Mutations in a minibinder designed against GrpE

The target was the protein GrpE from the Bacteroidota/Chlorobiota group.

Target sequence: MIKNKKEKQEKVTEIKIKESEDSTAEIPNEQEPETNEELNRIAELENQAALYKDQYLRTAAEFENYKRRTDAERTEFFAYAGERVLSDMLPVLDDFDRTMESFDKSHDKDALKKGIDLVYAKFRSVLEKQGLKPMKSDGTQFDVNLHEAILQQPDEEKEPETVLNTVEKGYYLKDKVLRHAKVVVSSKPE

Starting sequence of the 63-residue binder: DDEEERRRRFRRMPIKVPKGASPEEVYRRALEFARRYYDEFGGSEYDEDALEKIRLVERYAGR

In silico complex, binder last:
């Protein structure tokens, strides 16, 4: 029963206090039957509470159904996320296969090198169309957002923390770093 | 979690080599780095991340 008169007026008002509003309780004077009006209002409030509870339960069920459906759709999307990229790579794979078959037949190393060079150029072109771009790291200042230093060695000609060599290329995907370059950096001369 | 962060910090440290270090000296320092990594983090099995750094260093040194 919230009839405890102890704590509720906070949102409606200040707490403790006001409490006796003899002069403030201005009720229109239809004085009977106040008890009947109170019972009707309690019944109405209880009915409203039941309706709100039902709405809450329905909304919660609808949210769970929506969430389950959305999760299933997301799972399927991730399962096939690479389909277009892989499809664009198939011509490159076909060219590799052809180059290897030609080498198996002829054993001509110069022809193999030329075939690999052509397939490599096509491979880079496909990757670039997908937004892949290599970092040009050699000679630049080391940047922890772009590079990972695997070796550090003294160098008299370069400023400290200059990329001396790239051991493993870094790449961007559009405007995001996909992979840091792994580099050798300079340090102060000993 | 703390161990994972310590592993990451250790892996990010560059291997320091002196000026003019021979390929053999670079390789020796890479092995020392690997021993320190395994001593600090233990393990009855190798750690792929530590091995990858060693492979990159060996490739750079011409080994």
């Amino acid at each position: 029963m919230i009839k405890n008169k102890k704590e509720k007026q906070e949102k409606v008002t200040e707490i403790k206090i006001k409490e006796s509003e003899d002069s403030t309780a201005e009720i229109p004077n239809e004085q009977e039957p106040e008890t009947n009006e109170e019972l009707n209002r309690i019944a109405e409030l209880e009915n409203q509470a039941a309706l709100y509870k039902d709405q809450y339960l329905r909304t919660a069920a609808e949210f769970e159904n929506y969430k389950r459906r959305t999760d299933a759709e997301r799972t399927e999307f991730f399962a096939y996320a690479g389909e277009r990229v892989l499809s664009d790579m198939l011509p490159v794979l076909d060219d590799f296969d052809r180059t290897m078959e030609s080498f198996d037949k002829s054993h001509d190393k110069d022809a193999l090198k030329k075939g690999i060079d052509l397939v490599y150029a096509k491979f880079r072109s496909v990757l670039e169309k997908q937004g892949l771009k290599p970092m040009k790291s050699d000679g630049t200042q080391f940047d922890v957002n772009l590079h990972e230093a695997i070796l550090q060695q003294p160098d008299e000609e370069k400023e400290p923390e200059t990329v001396l060599n790239t051991v493993e290329k870094g790449y961007y995907l559009k405007d995001k770093v996909l992979r840091h370059a792994k580099v050798v950096v300079s340090s102060k001369p000993e | 979690d703390d161990e994972e962060e310590r592993r990451r910090r250790f892996r990010r440290m560059p291997i320091k080599v002196p000026k003019g270090a021979s390929p053999e000296e670079v390789y020796r320092r890479a092995l020392e780095f690997a021993r320190r990594y395994y001593d600090e983090f233990g393990g009855s099995e190798y750690d792929e991340d530590a091995l990858e750094k060693i492979r990159l260093v060996e490739r750079y040194a011409g080994r």

All structures and binding changes described here were predicted by computation, and none was observed experimentally.

The first step combined I to V at position 15, E to Q at position 52 and Y to F at position 60, and its predicted binding was indistinguishable from that of the parent sequence, here the starting design. In the binder's loop, V15 retained the backbone hydrogen bonds to target I150 and Q152 and the packing against L151. On helix 3, Q52 removed a negative charge from beside target E168. F60 still rested on target L151, N165, V167 and V184 but lacked the hydrogen bonds that Y60 had made to Q153 and N165. Binder R59 also gained a salt bridge to E168, so gains and losses may have cancelled. The mutations were not kept.

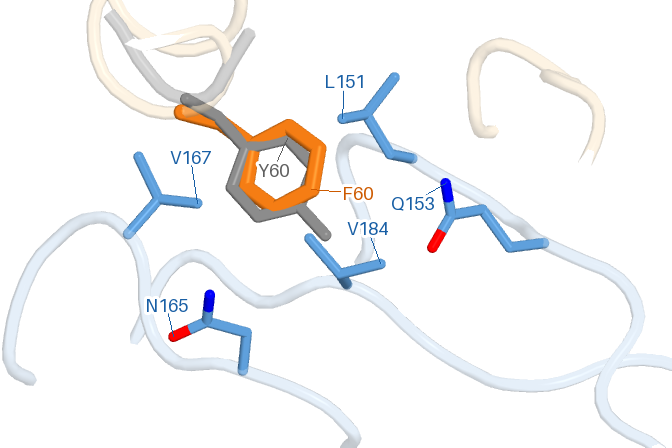
Y to F at position 60 beside target L151, Q153, N165, V167 and V184, with the old side chain gray, the new one orange and target residues blue. In every panel, a dashed line is a polar contact in that particular model; the text follows the consensus of the predictions, so the two can differ.

I to V at position 15, made alone, appeared neutral in the prediction and was not retained. Backbone hydrogen bonds need no particular side-chain length, and valine, β-branched like isoleucine, still reached target L151. Binder R59 again paired with target E168, while K53 lost its packing on I150 and Y60 its hydrogen bond to N165.

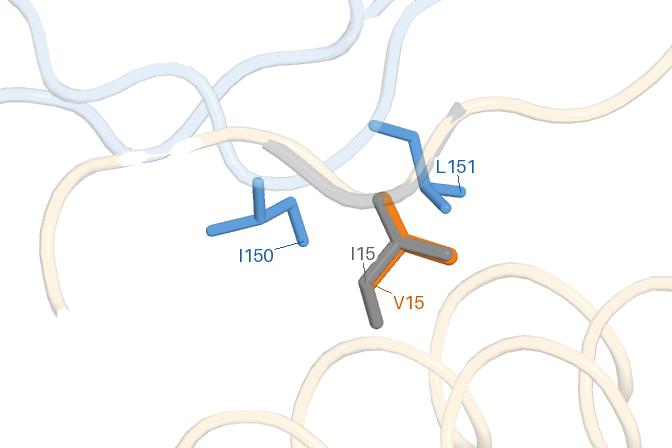
I to V at position 15, with target I150 and L151.

S to E at position 44 was expected to come out level with the parent sequence. Neither side chain at this loop position made lasting contact with GrpE, so the added charge had no evident partner there. Serine stayed.

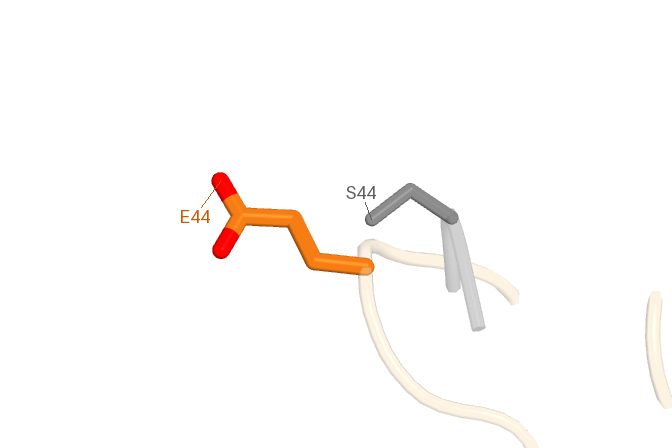
S to E at position 44, with no target residue close enough to be drawn.

The next step paired K to A at position 19 with E to R at position 52, and gave a better predicted binder. In the loop, K19 had only grazed target P154, E156 and E190, whereas the small methyl group of A19 settled against the ring of P154. At position 52, an acid facing target E168 became a base that formed a salt bridge with it, although the arginine also lay near the positive target R179. Either mutation could have supplied the gain, and both entered the parent sequence.

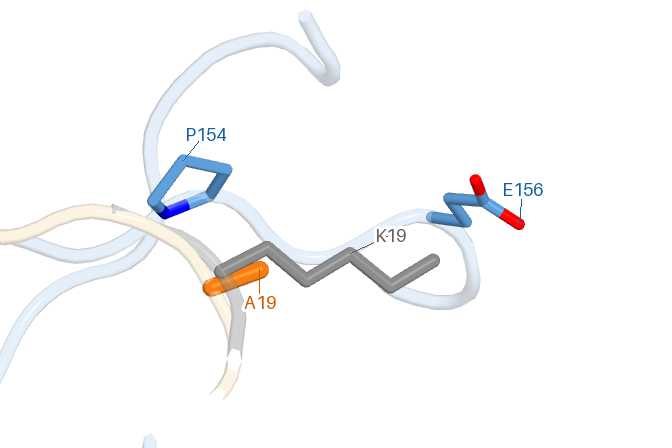
K to A at position 19, with target P154 and E156.

Against this new parent sequence, F to W at position 33 won on predicted binding and was carried forward. The position lay in helix 2, and neither ring had a persistent contact with the target. The larger indole may have improved the binder's own packing, but the interface contacts did not explain the gain.

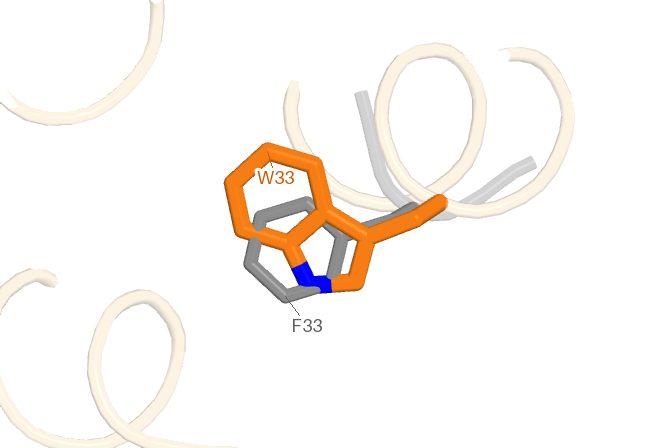
F to W at position 33, with no target residue near enough to show.

P to N at position 18 together with A to Y at position 19 brought a large loss in predicted binding. The backbone of P18 had been hydrogen-bonded to target Q153, and A19 had lain against P154. The variant could not be placed reliably on GrpE, so its contacts were unknown. Removing proline may have loosened the loop, or a tyrosine ring may have been too bulky beside P154. Both mutations were discarded.

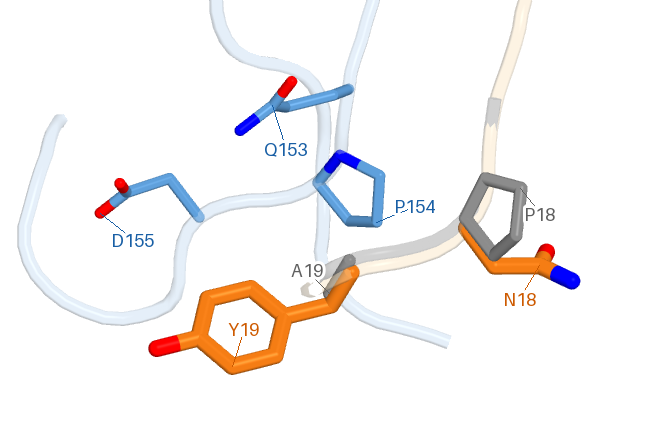
P to N at position 18 and A to Y at position 19, with target Q153, P154 and D155.

R to W at position 52 was computed to bind about as well as the parent sequence. Tryptophan gave up the salt bridge to target E168, but it also removed a positive charge from near R179 and K182 and lay against E148, I150 and K182. Binder L56 gained contact with I150 as well. Nonpolar packing apparently made up for an ion pair whose value was limited by neighboring like charges. Arginine remained.

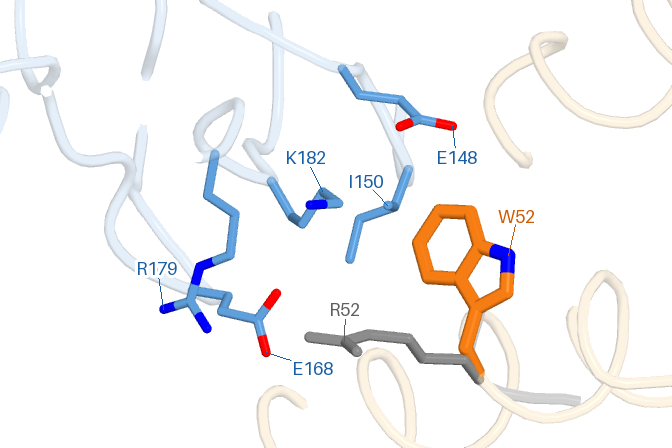
R to W at position 52, with target E148, I150, E168, R179 and K182.

In the model, A to I at position 50 improved binding, and it joined the parent sequence. Neither residue at this helix 3 position engaged GrpE consistently. Elsewhere, binder L56 gained packing on target I150 and K16 drew back from Q152. The larger hydrophobic side chain may have adjusted the seating of the helix, although the same L56 contact had appeared in the preceding step without a net benefit.

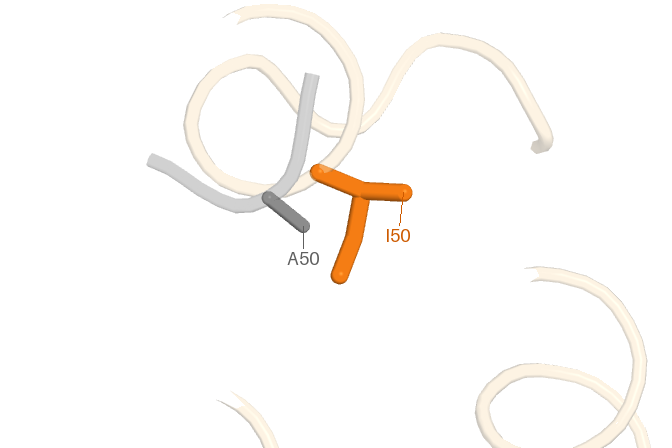
A to I at position 50, with no target residue within drawing range.

A step combining I to P at position 15, V to A at position 57 and Y to K at position 60 was predicted to fall far behind the parent sequence. No dependable bound arrangement emerged. All three original residues had packed on target L151, and each mutation had a plausible cost. Proline lacks the amide hydrogen used in backbone pairing, alanine offers less nonpolar surface than valine, and lysine would bring a charge to the largely hydrophobic patch of L151, V167 and V184. Their effects could not be separated, and none was kept.

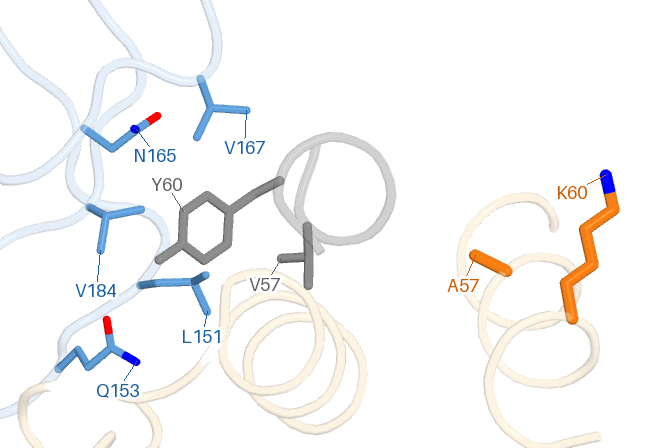
Y to K at position 60 and V to A at position 57, laid onto the parent's pose, with target L151, Q153, N165, V167 and V184.

I to P at position 15 with Y to L at position 60 gave a much poorer predicted binder, which was rejected. P15 kept a backbone hydrogen bond to target Q152 but lost both the bond to I150 and the packing on L151. L60 reached only V167, where the tyrosine had also covered L151, N165 and V184 and bonded to Q153. The whole binder shifted, taking its V26 and V57 off L151 and breaking the bond from P18 to Q153. New contacts from binder R8 and R11 around target V144 evidently did not compensate. Either mutation could have begun this displacement.

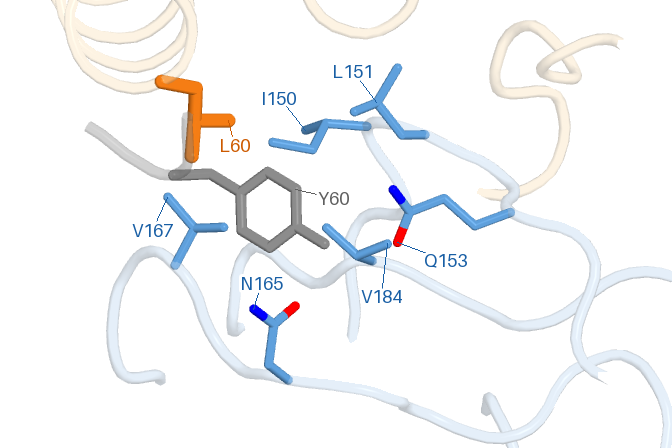
Y to L at position 60, with target I150, L151, Q153, N165, V167 and V184.

Compared with the parent sequence, A to M at position 21 with K to R at position 53 lost on predicted binding, and neither was adopted. A21, in the loop, had brushed target Q153, while M21 found no regular partner. R53 packed on target I150 just as lysine had. These small differences in contact did not account for the decline.

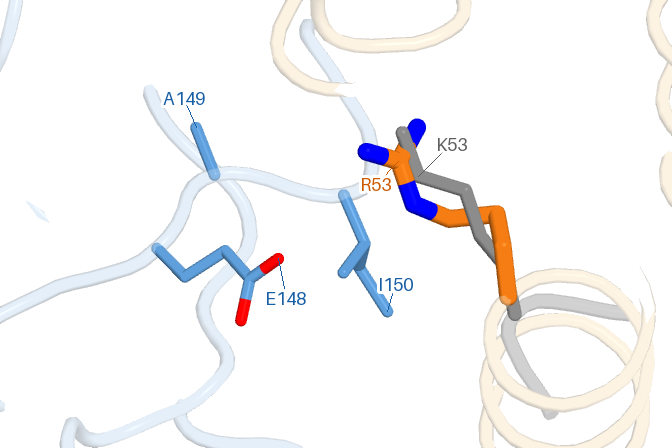
K to R at position 53, with target E148, A149 and I150.

V to Q at position 57 caused a large drop in computed binding and was discarded. Valine had packed against target L151 from helix 3, and with glutamine the binder had no trustworthy placement. Because this mutation came alone, it showed that the position itself was sensitive. A longer side chain ending in a polar amide probably fitted poorly against the leucine, with little to satisfy its hydrogen-bonding groups.

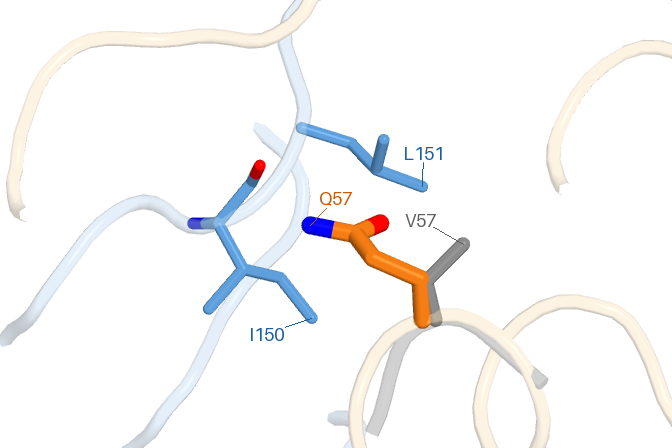
V to Q at position 57, laid onto the parent's pose, with target I150 and L151.

Three loop mutations followed, I to V at position 15, K to F at position 16 and A to L at position 19, and predicted binding was far weaker than in the parent sequence. V15 preserved the isoleucine's contacts, and F16 packed on target Q152, which lysine had scarcely reached. L19, like the alanine in this parent, touched P154 only lightly, and binder P18 lost its backbone bond to Q153. Since valine had been neutral alone, the hydrophobic bulk at 16 or 19 was the likelier cause, though the contacts hardly explained so large a loss. The parent sequence was unchanged.

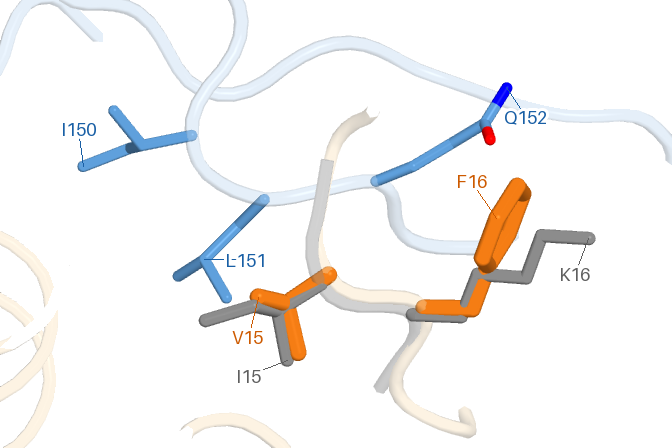
I to V at position 15 and K to F at position 16, with target I150, L151 and Q152.

L to A at position 51 appeared to leave predicted binding unchanged and was not kept. Although next to I50 in helix 3, this residue had no sustained contact with GrpE in either form, so shortening it removed nothing from the interface.

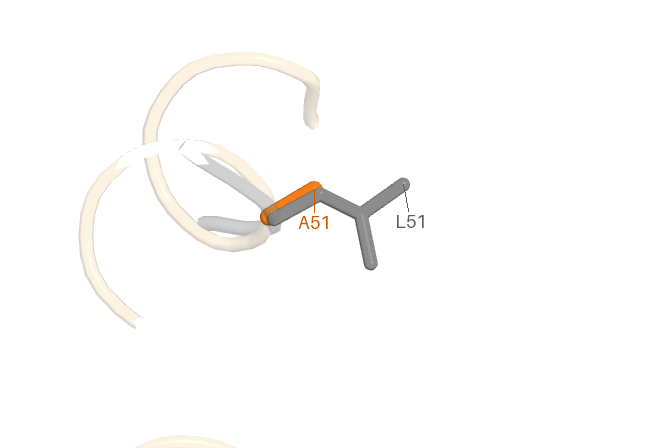
L to A at position 51, with no target residue close enough to appear.

D to S at position 1 was likewise expected to match the parent sequence. The binder's first residue stayed clear of the target with or without its negative side chain, and aspartate was retained.

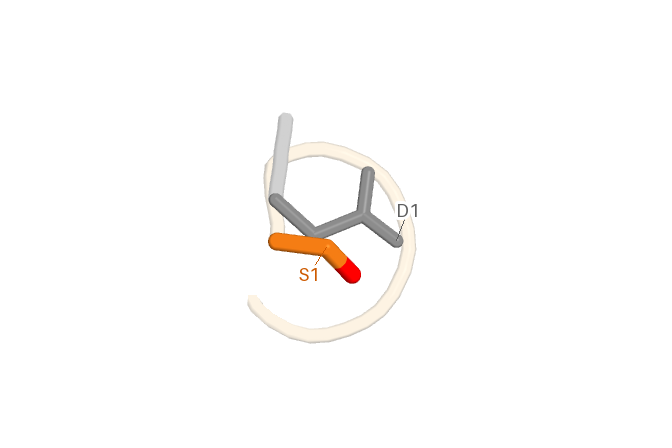
D to S at position 1, with no target residue near enough to be drawn.

I to V at position 15, K to E at position 16 and Y to M at position 37 together gave a better predicted binder and were carried forward. V15 again maintained the backbone pairing, E16 packed on target Q152, and M37 in helix 2, like the tyrosine, stayed off the target. Helix 1 became engaged, with binder R8 against target V144, F10 against E148 and R11 bonded to the V144 backbone. Meanwhile binder P18, V26 and L56 lost contacts with Q153, L151 and E168, respectively. The added helix 1 contacts may have helped because, unlike in the displaced proline variant, V15 and Y60 held their places. No single mutation could be credited.

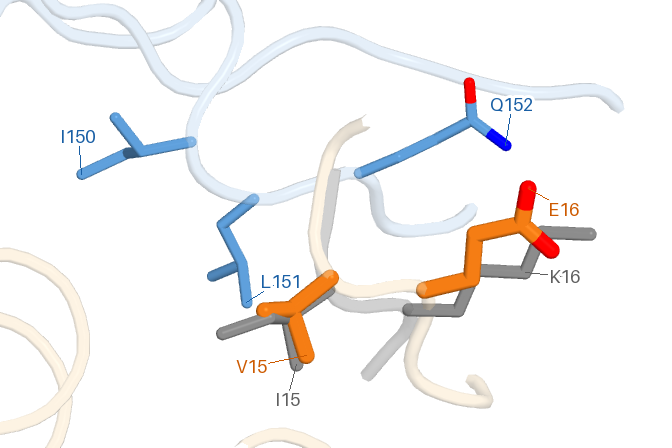
I to V at position 15 and K to E at position 16, with target I150, L151 and Q152.

This variant was the best design overall, with a confidently modelled interface and far better predicted binding than the start. It carried V15, E16, A19, W33, M37, I50 and R52.

Final sequence: DDEEERRRRFRRMPVEVPAGASPEEVYRRALEWARRMYDEFGGSEYDEDILRKIRLVERYAGR

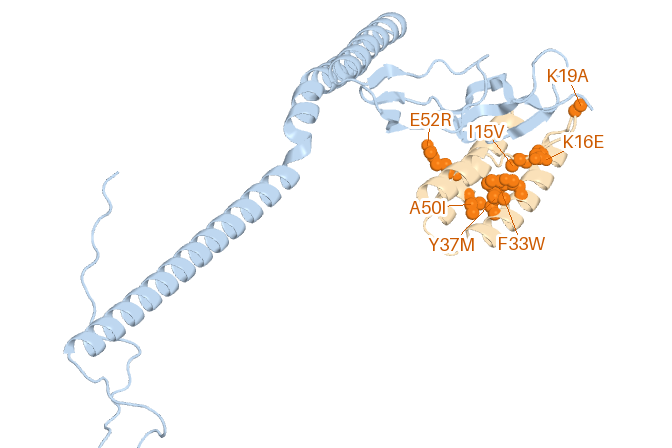
The final complex, with the target pale blue, the binder pale orange and side chains that differ from the start as orange spheres.

The predictions favored a binder built around the GrpE strand at I150 to Q153. Binder residues 15 and 17 paired with its backbone, and I or V suited position 15, whereas both variants with proline there fared very badly. Helix 3 covered the adjoining hydrophobic surface with L56, V57 and Y60. Position 57 preferred nonpolar valine to glutamine. At 60, an aromatic ring spanning target L151, V167 and V184 seemed more important than the hydroxyl, and leucine and lysine appeared only in much weaker combinations.

At the edges, the predictions favored a small residue at 19 beside target P154, with P18 left intact and bulky hydrophobic residues avoided at 16 and 19. Position 52 accepted either arginine paired with target E168 or tryptophan packed nearby. In the best design, binder K53 paired with target E148, and helix 1 extended the interface to V144, E148 and H180. W33 and I50 each improved predicted binding without steady target contact, which suggested that the scaffold supporting these residues also mattered.